# Side-chain replacements in a minibinder against a KEOPS subunit

The target is a KEOPS complex subunit, or possibly one domain of it, from a Nitrososphaeria archaeon. Its site combines an exposed strand edge with a neighboring leucine-rich helix.

Target sequence: MMQSLERCLKVKTSAKLELVFEDTEDAEIALKSIQPDNHPLPPGLELSMKIDGNRLEVYIESERSLLSLLNTLDDILSMINVALKSVKAFSCRD

Starting minibinder: NPPIRLRKIVTKRDGGRTVRITLDIEDLRKVNMTVEEIAERLVQISRKFLPDAKDVVVEVFIKN

In silico complex, binder last:
Amino acid sequence: MMQSLERCLKVKTSAKLELVFEDTEDAEIALKSIQPDNHPLPPGLELSMKIDGNRLEVYIESERSLLSLLNTLDDILSMINVALKSVKAFSCRD
Amino acid sequence: NPPIRLRKIVTKRDGGRTVRITLDIEDLRKVNMTVEEIAERLVQISRKFLPDAKDVVVEVFIKN
């Protein structure tokens, strides 16, 4: 019986992640890092994005657990952070 | 209890970046987390985007 509050409860949830970057280049790097080819999504989770200059909006619709949604948000920001650090480190080598 | 909706994290800027997270949960009773735990997790997530921010402000709105 796996109908625990912790693991099996599915709940309709949506999230909006609004990110403002230092410039347009950073926003575009972030957008690329979270494209479906680079960030595959499990069933029951839908992702869409809008970009406008240095602003990136990410919309997530979920029919999974809240924990799963929060982990997805965490993964998205982690991937963005790694992508920005990788580009900056390489570019700043001289 | 009616559904409770969490609305946002608002972060004070450090000069270059901002993040806002709006979370809409249809039925908080179906989740195994308190509102406080959810807010703490959202702060933790936000800091990955704002590692150098001096101020991080989290606001959680509960709609009755």

The 64-residue binder pairs its second strand with the target backbone from K12 to V20 and rests its first helix against the target helix, around L66 to S78. All structures and effects described here are computed predictions and may differ from real binding.

Each mutant is made from, and compared with, the best design so far, called the incumbent. Replacements carry forward only where stated. Residues belong to the binder unless marked as the target's.

## R17H and K30V

Suppose R17H and K30V were introduced. What would happen to binding? It is predicted to weaken.

On the second strand, R17 forms a salt bridge with target E22, whereas H17 lies against target F21. In the loop, V30 keeps the contact with target V11 and adds target L9. Either replacement could be responsible.

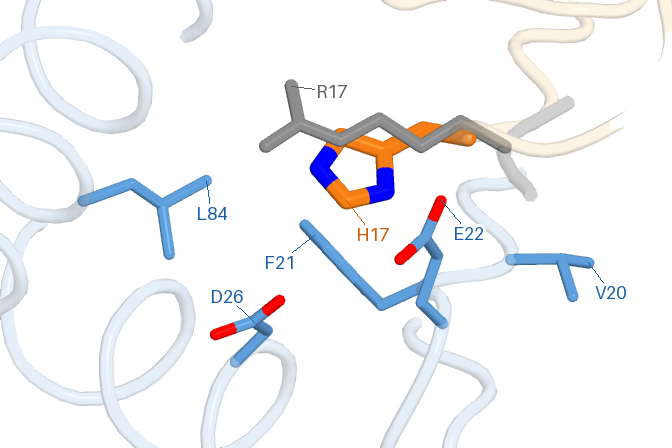
R17H is shown near target F21 and E22, with the old side chain gray, the new one orange and target residues blue. These views use one predicted model apiece and draw its polar contacts as dashes; the discussion ignores those that don't recur across predictions.

## V19I and K30V

Can I order V19I with K30V without worrying about losing binding? Yes, predicted binding holds steady.

Strand residue V19 touches target L19, and the larger isoleucine also reaches target L17 and L77. V30 still meets target V11. The extra hydrophobic contact brings this pair no net gain.

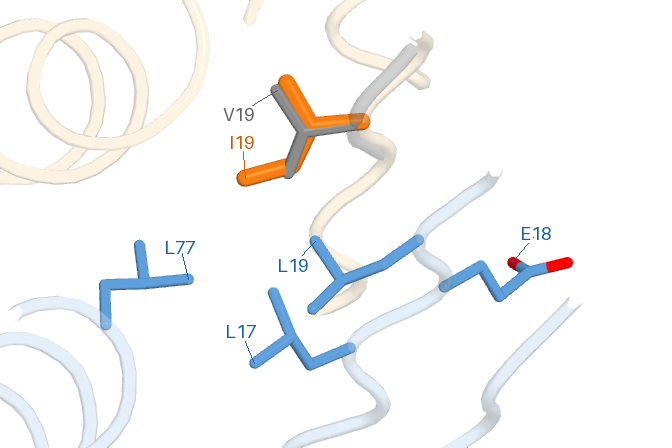
V19I is shown with target L17, L19 and L77.

## V31L and S46V

For my report, what is the expected effect of V31L with S46V? They are expected to diminish binding.

Loop residue L31 keeps target L66 and adds target V11, while helix position 46 only grazes target L77 either way. Nearby, I45, R41 and K48 lose some packing, suggesting that the added bulk shifts the helix.

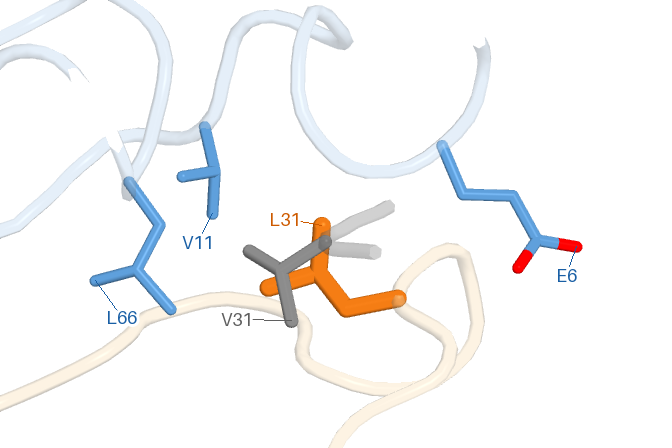
V31L is shown with target E6, V11 and L66.

## E26Q and L42F

Suppose the binder carried E26Q and L42F. How would it fare? Predicted binding weakens.

Q26 preserves the loop's backbone hydrogen bond to target K12. On the helix, F42 meets target L70 more fully than leucine does, but neighboring R41 loses its salt bridge to target D74. The cause cannot be assigned to either replacement.

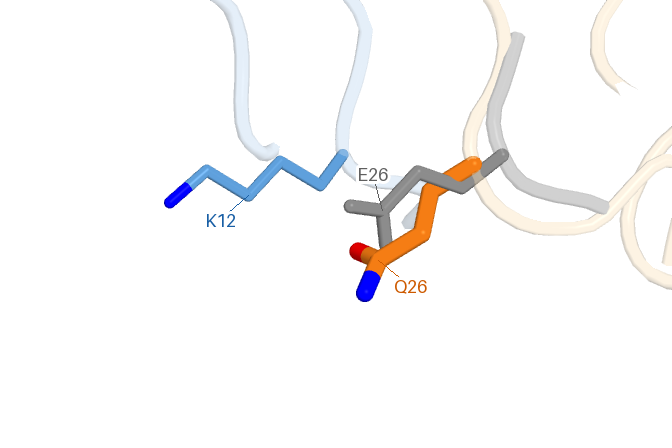
E26Q is shown beside target K12.

## V19R and I21E

Can I safely order V19R with I21E? No, binding is predicted to drop sharply.

V19 and I21 rest on target L19 and L17, respectively. With both charged, the binder cannot be placed reliably on the target. Burying charges against these leucines is probably too costly.

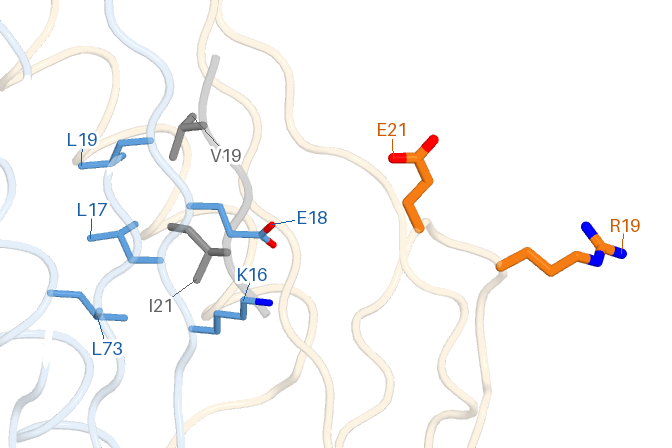
V19R and I21E are laid onto the earlier design's pose, near target L17, L19 and L73.

## R41I

In brief, what is R41I expected to do? It is expected to have little effect.

Isoleucine keeps this helix position against target L70 but gives up the salt bridge to target D74. A new bridge between E37 and target R7 may compensate.

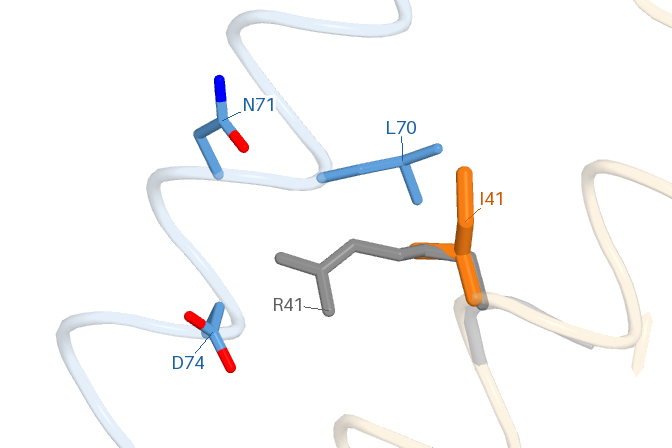
R41I is shown with target L70, N71 and D74.

## N32D

Suppose N32D were introduced. Would binding change? Hardly any change is predicted.

Loop residue N32 only brushes target E6, while D32 lies against target R7. Despite their opposite charges, no salt bridge appears.

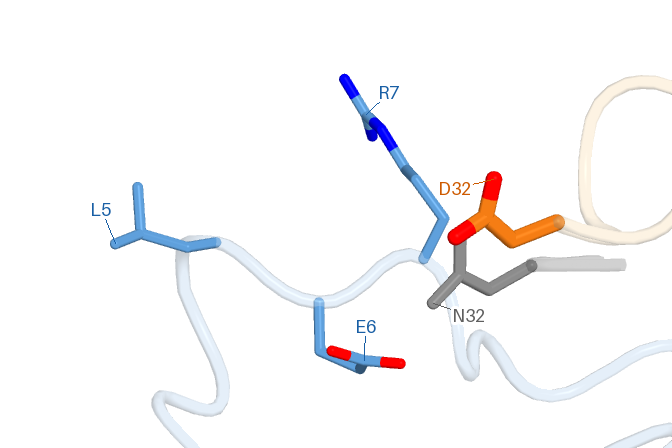
N32D is shown near target E6 and R7.

## R17K

Can I order R17K without losing binding? Yes, binding is predicted to improve.

Lysine keeps the positive charge and still lies against target E22, though without arginine's salt bridge. T18 gains packing against target V20, while R41 loses some against target D74. The slimmer side chain may let the strand settle, but the contacts offer no firm explanation. This mutant becomes the incumbent.

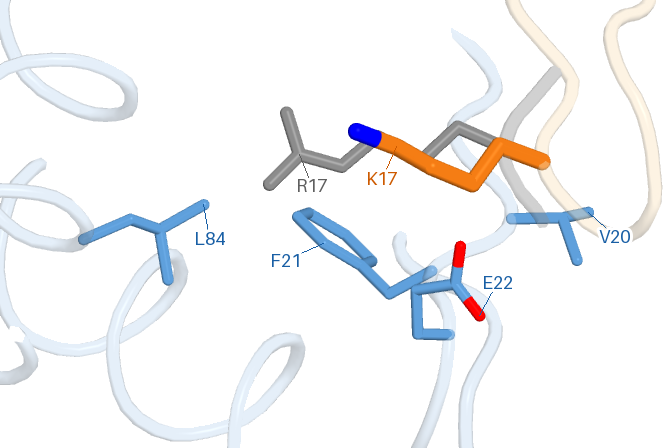
R17K is shown with target V20, F21 and E22.

## I25V

A short answer, please: what should I expect from I25V? It is expected to diminish binding.

Valine is one carbon smaller, yet touches the same target residues, T13 and L66, from the strand's end. Contacts are even gained elsewhere, so they do not explain the decline.

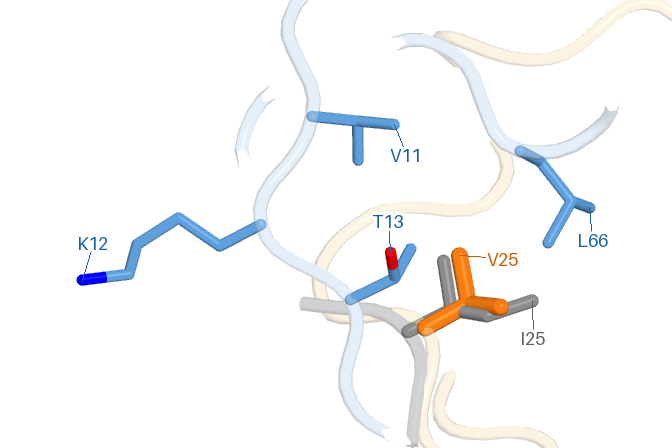
I25V is shown with target T13 and L66.

## G16W

Suppose G16W were introduced. What would follow? Predicted binding weakens greatly.

Like glycine, tryptophan only skims target V20 and F21, so its large ring adds no real contact. The loop leading into the paired strand may need glycine's small size or backbone freedom.

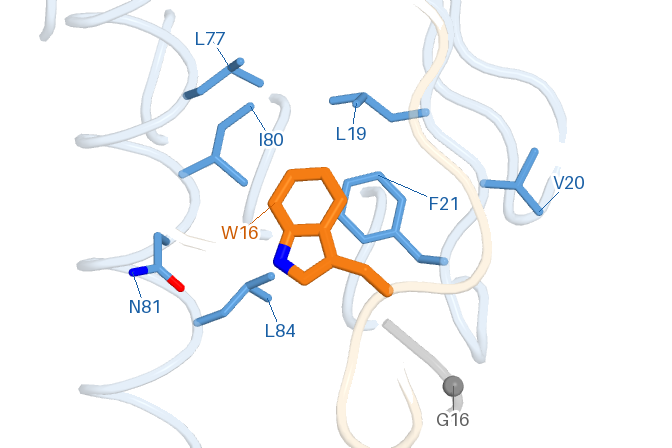
G16W is shown near target V20 and F21, with the old binder laid onto the new pose.

## R20N and R41H

Can I order R20N with R41H and keep binding intact? No, a drop is predicted.

N20 retains the strand's backbone hydrogen bond and packing with target E18. H41 stays on target L70 but loses the bridge to target D74. Removing two positive charges beside acidic target residues may hurt, although their separate effects are unknown.

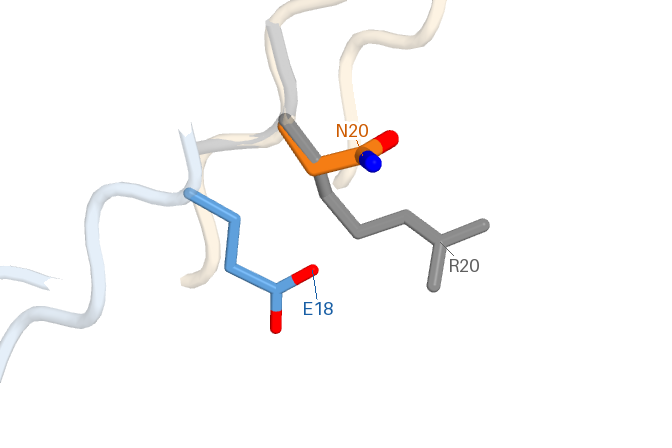
R20N is shown beside target E18.

## T18F and R41F

What effect should I report for T18F with R41F? They are expected to reduce binding.

F18 keeps threonine's backbone bond and packing with target V20. F41 touches target L70 but cannot bridge to target D74. L23 also slips off target L66, and I45 off target L70, hinting that the rings disturb the fit.

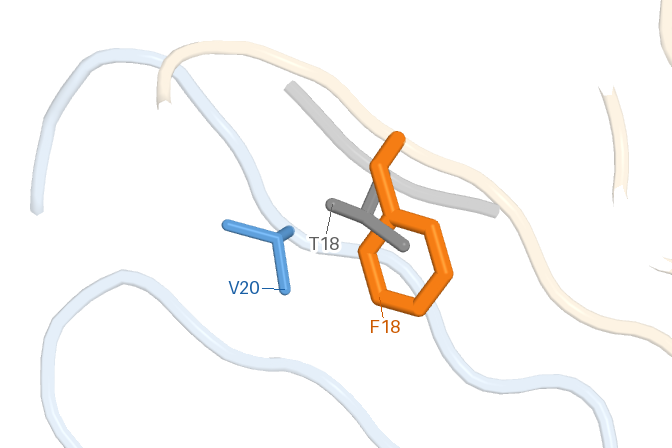
T18F is shown beside target V20.

## R20K and I45A

Suppose R20K and I45A came together. What would happen? Little change in binding is predicted.

K20 holds target E18 as arginine does. Alanine gives up the broad contact of I45 with target L70, L73, D74 and L77, and K48 loses its bridge to target D74. Meanwhile, K17 gains a bridge to target E22. Either gains offset losses, or I45 matters less than its contacts suggest.

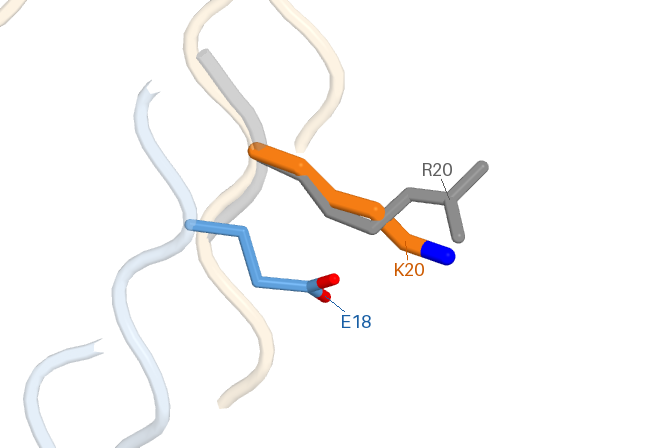
R20K is shown beside target E18.

## L23R and K48R

Can I order L23R with K48R without concern? No, a large loss of binding is predicted.

Strand residue L23 nestles against target L66 and L69, while helix residue K48 bonds with target D74 and S78. The mutant has no dependable bound arrangement. A charge among the leucines seems the likelier cause, since K48R is conservative, but neither is tested alone.

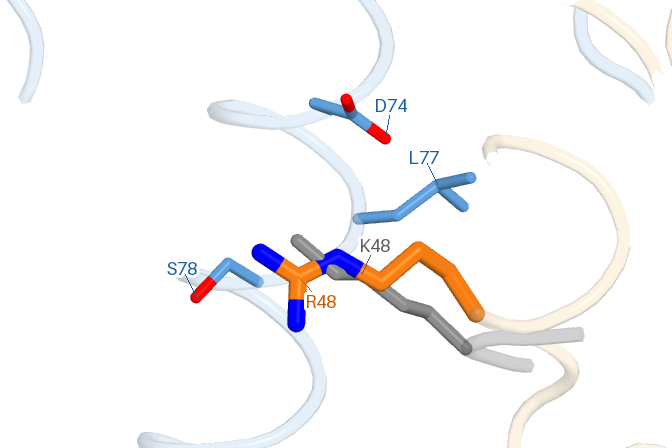
K48R is shown with target D74, L77 and S78.

## K8T and I25V

For my report, what is the expected effect of K8T with I25V? They are expected to enhance binding.

Position 8, on the first strand, makes no lasting target contact with either side chain, and V25 keeps target T13 and L66. Since I25V alone does worse, K8T makes the difference in this background, perhaps through the binder's own sheet, as threonine suits strands. Both replacements join R17K in the incumbent.

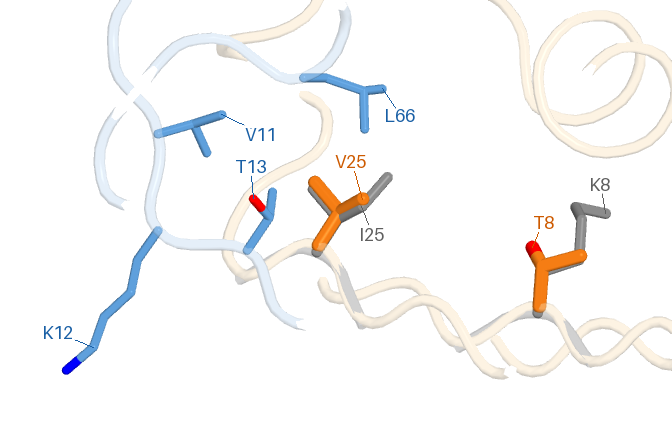
K8T and I25V are shown with target T13 and L66.

## T22I and K30D

Suppose T22I and K30D were added. How would binding respond? It is predicted to stay about the same.

I22 keeps the strand's backbone bond to target K16 and adds packing against it, while D30 lets go of target V11. These changes may cancel, or both may be minor.

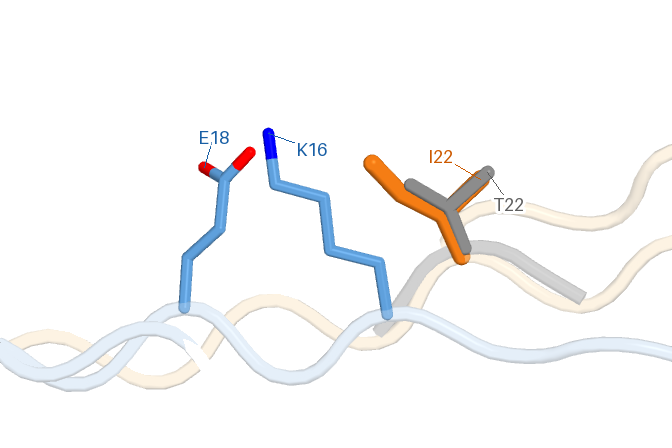
T22I is shown with target K16 and E18.

## G16L

Can I order G16L without risking binding? No, predicted binding drops.

Glycine only skims target V20 and F21, whereas leucine reaches target E22. F49 gains contact with the target helix, and K48 loses packing against target S78. As with tryptophan, a bulky side chain may strain this loop.

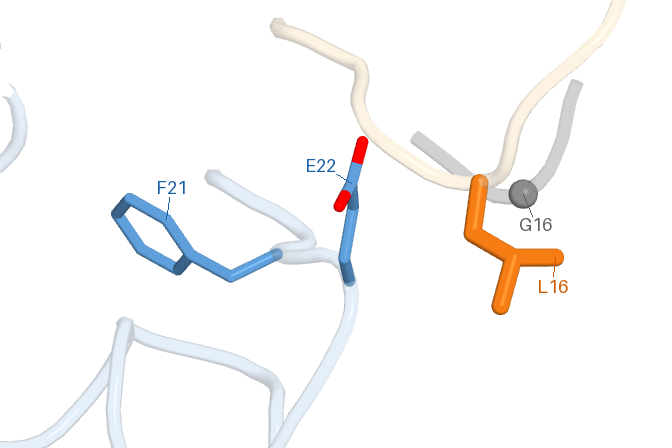
G16L is shown with target F21 and E22.

## What this target wants from a binder

The best design carries K8T, R17K and I25V. It is predicted to bind far better than the start, with a confidently modelled interface.

Final sequence: NPPIRLRTIVTKRDGGKTVRITLDVEDLRKVNMTVEEIAERLVQISRKFLPDAKDVVVEVFIKN

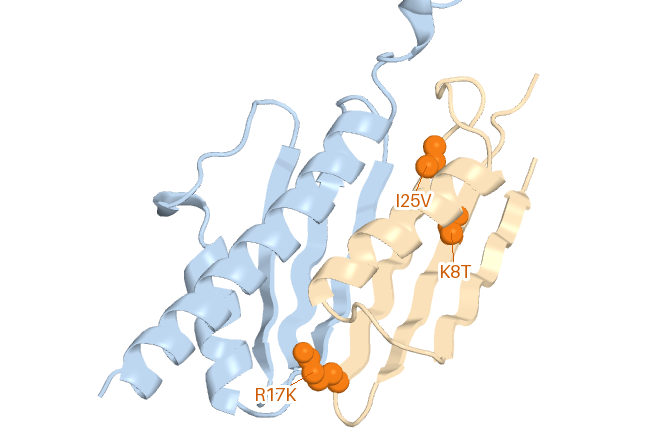
The final complex shows the target in pale blue and the binder in pale orange, with K8T, R17K and I25V as orange spheres.

The predictions favor a strand paired with the target's edge through backbone hydrogen bonds at binder positions 18, 20, 22, 24 and 26. Between these, hydrophobic side chains at 19, 21, 23 and 25 cover target L19, L17, L69 and L66. V31, M33, I38, I45 and F49 extend that surface, while R41 and K48 supply positive charges for target D74. The helix has some latitude, since R41I is tolerated, as is I45A alongside R20K.

The predictions also favor glycine at 16, lysine at 17, and threonine at 8 when 25 is valine. They argue against bulk at 16, against charges on the strand's hydrophobic face, and against enlarging side chains merely to add contacts.